User: Which surface of the target does this nanobody cover? The target is an Asp23/Gls24 family envelope stress response protein from Eubacteriales.

Target sequence: MQDNPLEQNDLGVIRYNEDVLKTMIGMTLSEVEGVAGFEGRSSGNLLNRKSVSHINKISIEEKNVTIELSIVVEYGLPLRDAAQNVQHKVREVIEAMTDLYVNAVNVTVAGLDIKD

Starting binder: QVKLEESGGGLVQAGGSLRLSCAASGRTISEFSFGWFRQTPGKERELVAAIRWGDDSTHYADSVKGRFTISRDNAKSTVYLQMNSLKPEDTAVYYCAALDISEAKPYWGPGTQVTVSS

Predicted starting complex, target first:
């Protein structure tokens, strides 16, 4: 297959970069019930990743995107349902607002948020 | 920066229509993708409709397909949601969201209430 259709002009090529996807994932996760904290607000501390949801990897090949997430789920919620809801919401928002295709949203439940 | 402001919400009888507007100030919107989201109390915010930058291709949630239409007027920096055949289940706060593709920056409006009475 030839190159993905990208807009090209005298200044270069316009692409969806990783930052666009990180922003969309952040928008999505902030609105998902039961997911605690999101890494996108990191202050730069070396240890700030201990108990927050975060993006492990974003892979973009042509128009295909694979996303790897670690999430922290509020204690007492069904973990499988929370992870599946994240998968559905992230895919939906990305595909609705861009022309990208989401191959997979791979979710690891990395921790539980105990509010008591 | 970009500011979004929704208008056009209100109380309407089932079967009626409303048109929501989302005015964007600060920049031209040709490089933005827009979405309309809605949220009822105690539930997650859900995507209703989106219009993509570049080619203005659209997406609709299954629950509104055929009844709602998203559109934009770049000259007026405004995005619209035409809502026809409204049902009580469409009652929600409707939020306009924008994604600035060039700067990877999100914006949300404050929301507008739509109430559909039976």
């Amino acid at each position: 297959m030839q190159d993905n259709p990208l807009e090209q002009n005298d200044l270069g090529v316009i692409r969806y970069n990783e930052d666009v996807l990180k922003t969309m994932i952040g928008m999505t996760l902030s609105e998902v019930e039961g997911v605690a904290g999101f890494e996108g607000r990191s202050s730069g501390n070396l240890l700030n990743r201990k108990s927050v949801s975060h993006i492990n990897k974003i892979s973009i090949e042509e128009k295909n995107v694979t996303i790897e997430l670690s999430i922290v789920v509020e204690y007492g919620l069904p973990l499988r349902d929370a992870a599946q809801n994240v998968q559905h919401k992230v895919r939906e928002v990305i595909e609705a607002m861009t022309d990208l295709y989401v191959n997979a949203v791979n979710v690891t439940v990395a921790g539980l948020d105990i509010k008591d | 920066q970009v500011k979004l402001e929704e208008s056009g919400g209100g109380l309407v009888q089932a079967g009626g229509s409303l048109r929501l507007s989302c005015a964007a100030s600060g920049r031209t919107i040709s490089e933005f993708s827009f979405g309309w989201f809605r949220q009822t109390p105690g539930k997650e915010r859900e995507l209703v409709a989106a219009i993509r930058w570049g080619d203005d291709s659209t997406h609709y949630a299954d629950s509104v397909k055929g009844r709602f239409t998203i559109s934009r007027d770049n000259a007026k920096s405004t995005v619209y949601l035409q809502m026809n055949s409204l049902k009580p289940e469409d009652t929600a706060v409707y939020y306009c969201a924008a994604l600035d593709i060039s700067e990877a920056k999100p914006y949300w409006g404050p929301g507008t209430q739509v109430t559909v009475s039976s």

Reply: It covers two helical stretches and the loops beside them. The target offers a largely nonpolar patch, including Val20, Met24, Met27, Ala96 and Met97, along with Tyr16 in a loop and charged residues such as Glu31 and Lys89. All three binder CDR loops take part, as does some framework. Numbering is sequential along each chain and follows no antibody scheme. The structures and outcomes here are all computed predictions, with nothing measured in a lab.

User: After S33N+G35Q, does the binder bind the target more or less avidly?

Reply: Far less avidly, the prediction suggests. In CDR1, binder Ser33 rests against target Met97 and hydrogen-bonds to its backbone, while Gly35 only grazes that residue. The mutant cannot be placed reliably, so its contacts are unknown. Larger side chains may crowd this spot, though either swap could be responsible. The starting binder remains the working design.

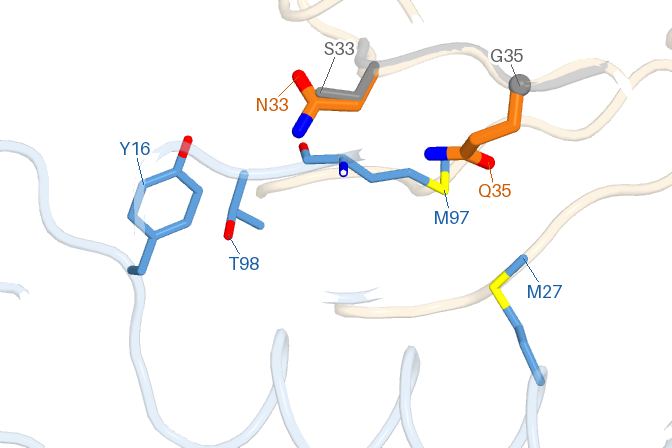
S33N+G35Q overlaid on the starting pose near target Met27 and Met97, with old side chains gray, new ones orange and target residues blue. In every panel, a dashed line is a polar contact in that particular model; only those that persist from model to model count as bonds in the text.

User: Briefly: I101W and binding?

Reply: It impairs predicted binding, so the swap is dropped. Binder Ile101, in CDR3, lies against target Tyr16. Tryptophan keeps that contact and also reaches target Val20 and Thr98, while binder Trp53 loses its hydrogen bond to Tyr16. The large ring may fit awkwardly despite touching more of the target.

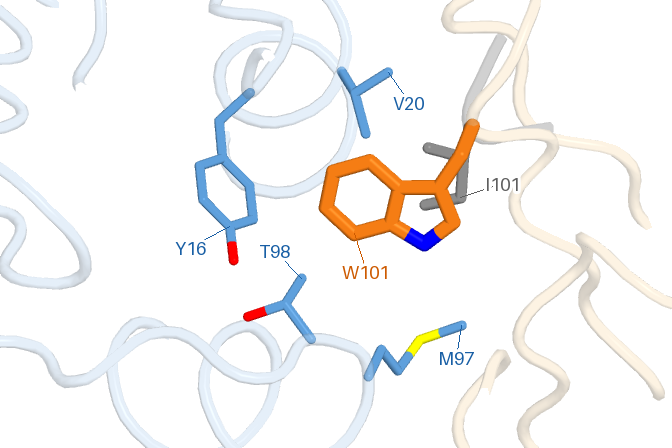
I101W beside target Tyr16, Val20 and Thr98.

User: Would you expect S33D+R52K to loosen the binder's hold?

Reply: Yes, the predicted hold loosens greatly. Binder Arg52, in CDR2, hydrogen-bonds to the backbone of target Glu95, Ala96 and Thr98, alongside the bond from binder Ser33 to target Met97. No dependable pose emerges for the mutant. Lysine lacks arginine's broad array of hydrogen-bond donors, and aspartate may sit poorly near backbone oxygens, but their effects cannot be separated.

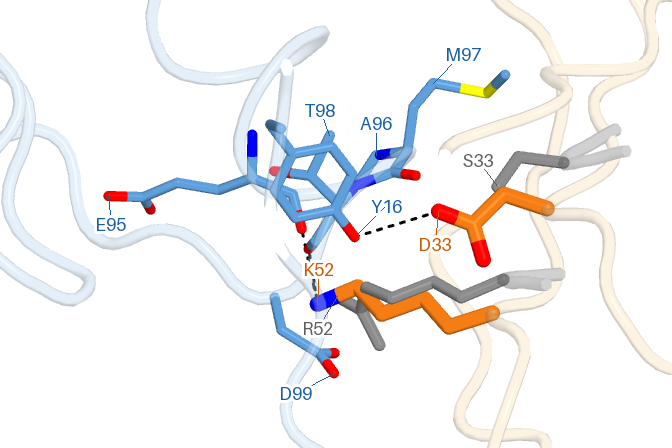
S33D+R52K with target Glu95, Ala96, Met97 and Thr98.

User: How's binding affected by W53L+L99K?

Reply: Very negatively, as modelled. Binder Trp53, in CDR2, contacts target Ile14 and Tyr16, and Leu99, in CDR3, nestles against target Thr23 and Met24. Where the mutant sits is uncertain. Putting a charge on a largely nonpolar surface is a plausible cost, and losing the aromatic ring could add to it.

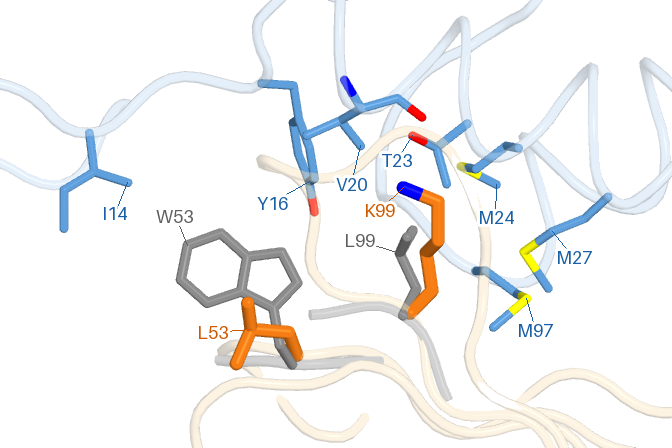
W53L+L99K overlaid on the working design's pose near target Ile14, Tyr16, Thr23 and Met24.

User: Would the F34M+H59L mutant be a stronger or a weaker candidate?

Reply: A much weaker one, by prediction. Binder Phe34, in CDR1, hardly meets target Met97, while His59, in CDR2, leans on target Ala96. The mutant has no trustworthy placement, and these modest contacts do not explain so large a drop. Position 34 usually points into a nanobody's core, so an effect on loop shape is possible.

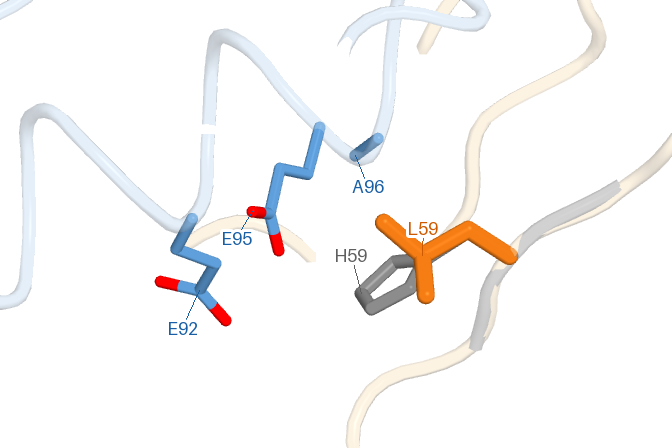
H59L overlaid on the working design's pose near target Glu92, Glu95 and Ala96.

User: Does S33I+A104M confer improved recognition of the target?

Reply: No, predicted recognition worsens sharply. Binder Ala104, in CDR3, sits against target Asp19 and Val20, with its backbone hydrogen-bonded to target Thr23. Methionine may be too long there, and isoleucine removes the hydroxyl of binder Ser33. With no reliable pose for the mutant, both explanations are inferences.

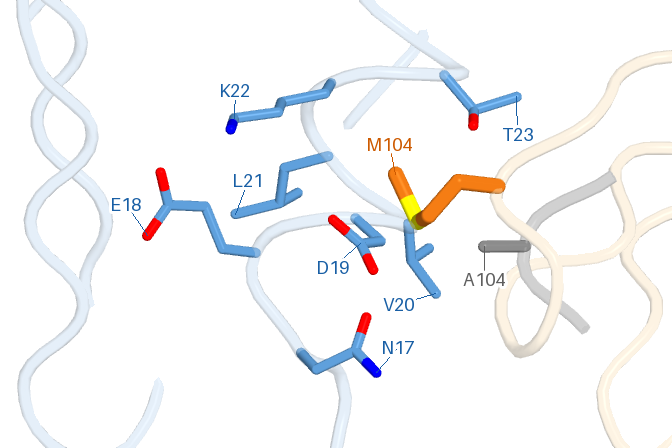
A104M overlaid on the working design's pose near target Asp19, Val20 and Thr23.

User: After F34H+R52K, is binding more or less avid?

Reply: Much less avid, according to the prediction. Binder Lys52 keeps arginine's packing and its bonds to the backbone of target Glu95 and Thr98, but loses the bond to Ala96. Binder His34, like phenylalanine, only skims target Met97. The missing bond may matter, as may a polar ring in a normally buried position.

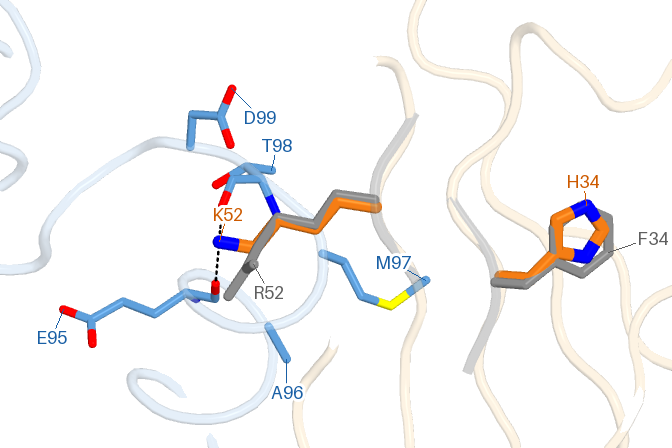
F34H+R52K with target Glu95, Ala96, Met97 and Thr98.

User: In brief, what does R52L+A104F do to binding?

Reply: It severely impairs modelled binding. Leucine cannot make the side-chain hydrogen bonds of binder Arg52, and phenylalanine puts a large ring where alanine fits against target Asp19 and Val20. Either could explain why the mutant finds no convincing position.

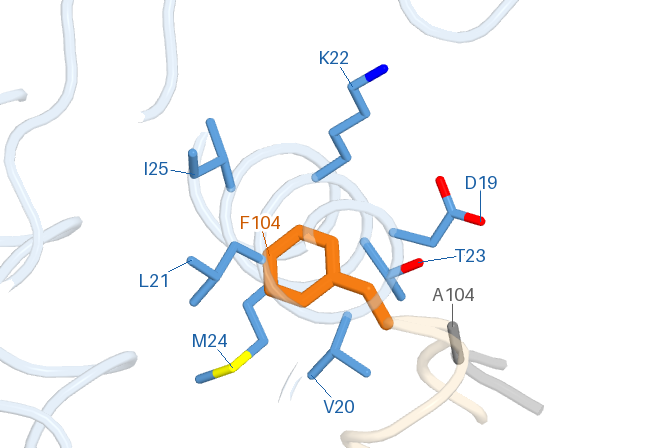
A104F overlaid on the working design's pose near target Asp19, Val20 and Thr23.

User: Would you expect A97L to loosen the hold?

Reply: No, it tightens the predicted hold. Binder Ala97, in CDR3, scarcely reaches target Met27, whereas leucine packs against both Met27 and Met97 of the target. Nearby, binder Leu99 trades target Thr23 for Met97. The longer nonpolar side chain probably fills space beside the flexible methionines. This mutant becomes the working design.

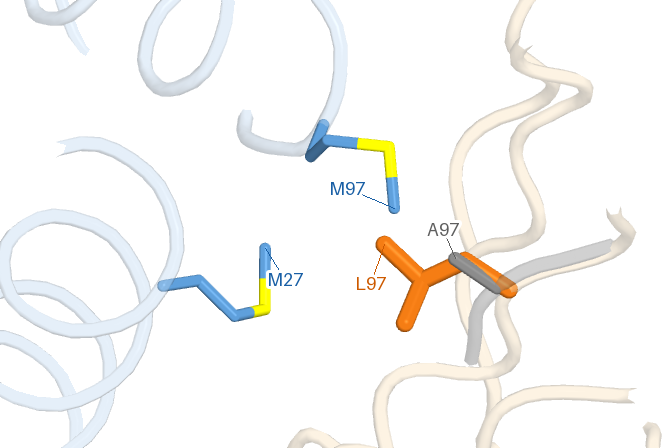
A97L with target Met27 and Met97.

User: How's binding affected by G35Y+R52W?

Reply: Negatively, and by a large predicted margin, so neither swap is kept. Tyrosine adds a ring where binder Gly35 just brushes target Met97, and tryptophan is unlikely to reproduce the bonds from binder Arg52 to the target backbone. Crowding and lost bonds are both plausible, but the new contacts cannot be assigned.

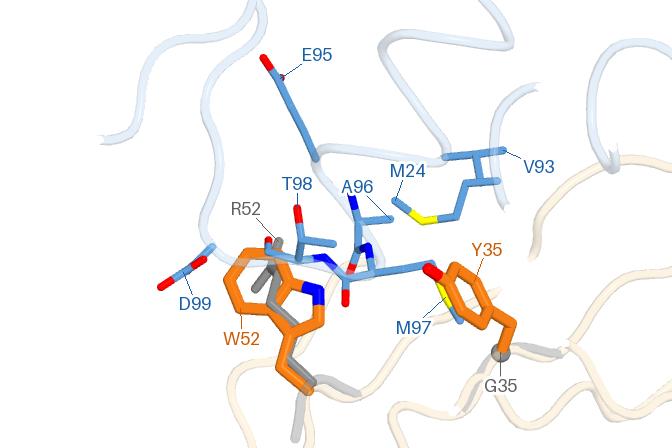
G35Y+R52W overlaid on the working design's pose near target Glu95, Ala96, Met97 and Thr98.

User: Would D55S+P106M make a stronger or a weaker candidate?

Reply: A stronger one, the prediction indicates. Binder Pro106, in CDR3, touches target Thr23 and Met27, and methionine keeps both while adding target Met24. Binder Leu99 gains target Val20, although binder Leu97 loses its methionine contacts. Position 55, in CDR2, has no lasting target contact before or after. A better nonpolar fit around Met106 seems likely, but neither swap is tested alone. Both join the working design.

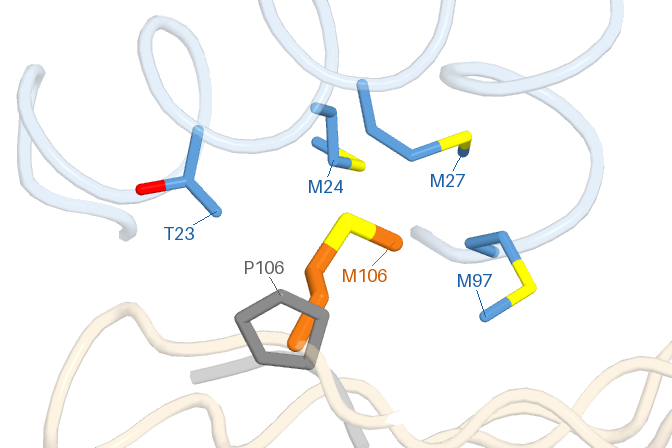
P106M with target Thr23, Met24, Met27 and Met97.

User: Does R52H+I101F improve recognition?

Reply: No, computed recognition worsens. Binder His52 touches target Thr98 and Asp99 but makes none of arginine's backbone bonds, and binder Phe101 leaves target Tyr16 for Val20 and Thr98. Binder Leu97 regains target Met97, but binder Arg45 loses its salt bridge to target Glu31, and Trp53 its bond to target Tyr16. The lost polar contacts may outweigh the new packing. The pair is set aside.

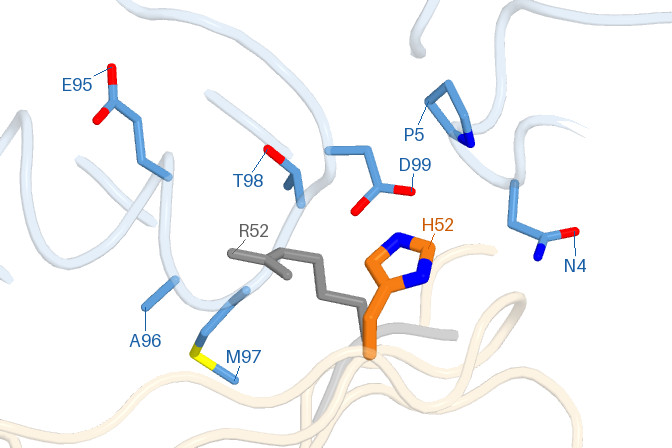
R52H with target Glu95, Ala96, Thr98 and Asp99.

User: After I101V, does it bind more or less avidly?

Reply: Apparently neither; predicted binding looks unchanged. Valine gives up isoleucine's contact with target Tyr16 and only grazes Val20. Target Met97 meets binder Leu97 and Met106 in place of Leu99, and binder Trp108 reaches target Glu31. A slightly smaller side chain seems tolerated, but the working design keeps Ile101.

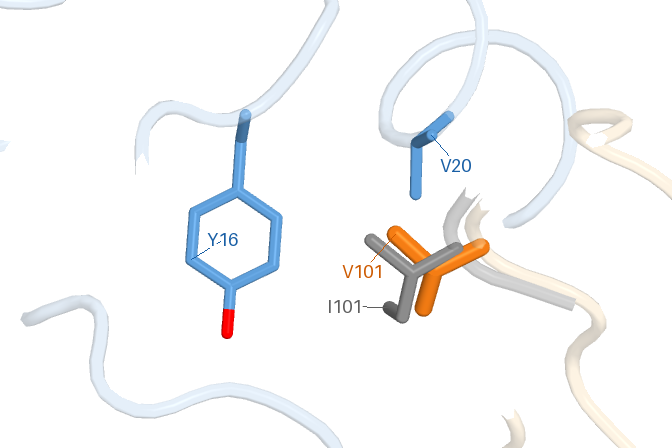
I101V with target Tyr16 and Val20.

User: Briefly: I29V and binding?

Reply: No real effect is predicted. Neither side chain at this CDR1 position makes sustained contact with the target, which probably explains why trimming it matters so little. The swap is not carried forward.

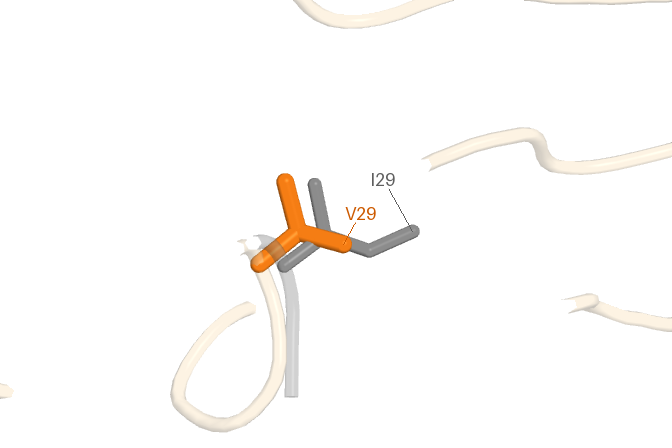
I29V, with no target residue near enough to be drawn.

User: Would you expect I101V+K105Q to loosen the hold?

Reply: No, the modelled hold is about the same. Here binder Val101 does keep target Tyr16, and CDR3 position 105 only brushes target Thr23 as either lysine or glutamine. Binder Leu97 regains both methionine contacts, Met106 replaces Leu99 against target Met97, and binder Arg45 stops packing against target Glu31. These look like minor rearrangements, and the working design stays as it is.

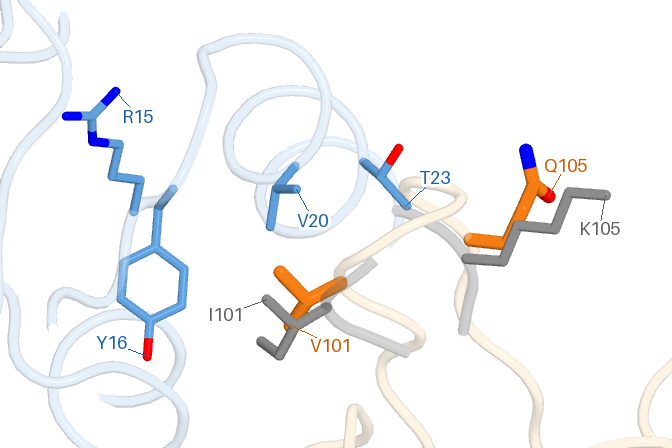
I101V+K105Q with target Tyr16, Val20 and Thr23.

User: How's binding affected by R52G?

Reply: Very negatively, in the prediction. Glycine loses arginine's bonds to the backbone of target Glu95, Ala96 and Thr98, retaining only a faint touch on Ala96. The binder shifts: its Glu44 leaves target Val32 and Glu33, while its Phe37, Leu47 and His59 find target Met27, Val93 and Glu92, respectively. Because this swap comes alone, it suggests that Arg52 anchors the pose. The arginine stays.

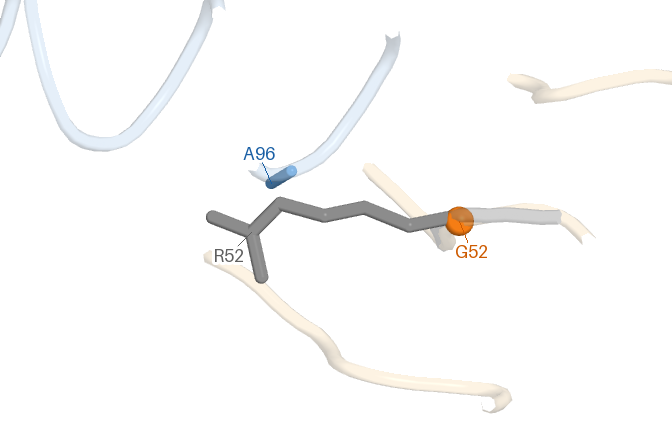
R52G near target Ala96, with the earlier binder overlaid on the mutant's pose.

User: Would the W53F mutant be a stronger or a weaker candidate?

Reply: Neither; it is predicted to be about equivalent. Phenylalanine keeps target Ile14 but loses both the packing and the hydrogen bond with target Tyr16, while binder Trp108 gains target Glu31. That hydrogen bond therefore seems dispensable, and its loss alone probably does not explain the I101W result. The working design retains Trp53.

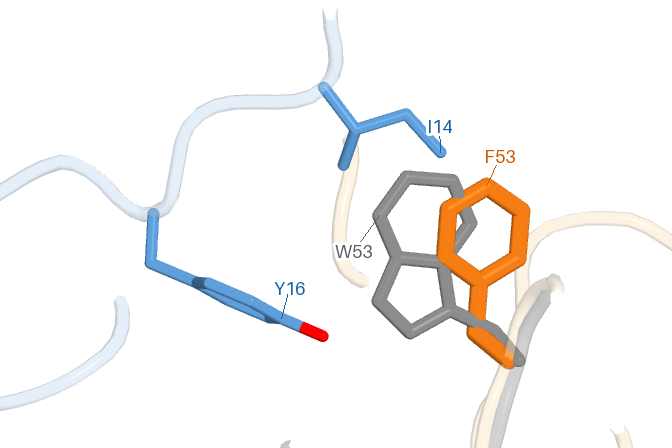
W53F with target Ile14 and Tyr16.

User: Which design comes out best overall?

Reply: The one carrying D55S+A97L+P106M. Its predicted binding is far better than the starting binder's, and its interface is modelled with confidence.

Final binder: QVKLEESGGGLVQAGGSLRLSCAASGRTISEFSFGWFRQTPGKERELVAAIRWGSDSTHYADSVKGRFTISRDNAKSTVYLQMNSLKPEDTAVYYCLALDISEAKMYWGPGTQVTVSS

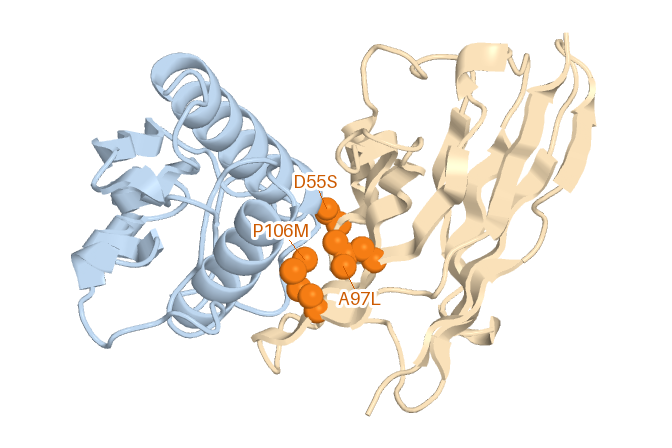
The whole final complex, with the target pale blue, the binder pale orange and the side chains of D55S+A97L+P106M as orange spheres.

User: What does this target want from a binder?

Reply: The predictions favor a polar anchor beside well-fitted nonpolar packing. The anchor is binder Arg52, donating hydrogen bonds to the target backbone where the helix ends, around Glu95 to Thr98. Every mutant that replaces it fares worse, although only R52G isolates the position. The packing comes from CDR3, with leucine at binder positions 97 and 99 and methionine at 106 facing the target's methionine-rich patch. Leu97 helps on its own, though its contacts come and go, while the gain with Met106 is seen only alongside D55S.

The favored design also keeps binder Ser33, Gly35 and Ala104 small and retains Phe34, though that evidence comes entirely from paired swaps. Its framework salt bridges, Glu44 to target Lys89 and Arg45 to target Glu31, are present but never tested directly. There is latitude for valine at binder positions 29 and 101 and phenylalanine at 53. The predictions argue against losing Arg52 or placing a bulky ring at 101 and, more tentatively, against enlarging the small residues or putting a charge at binder position 99.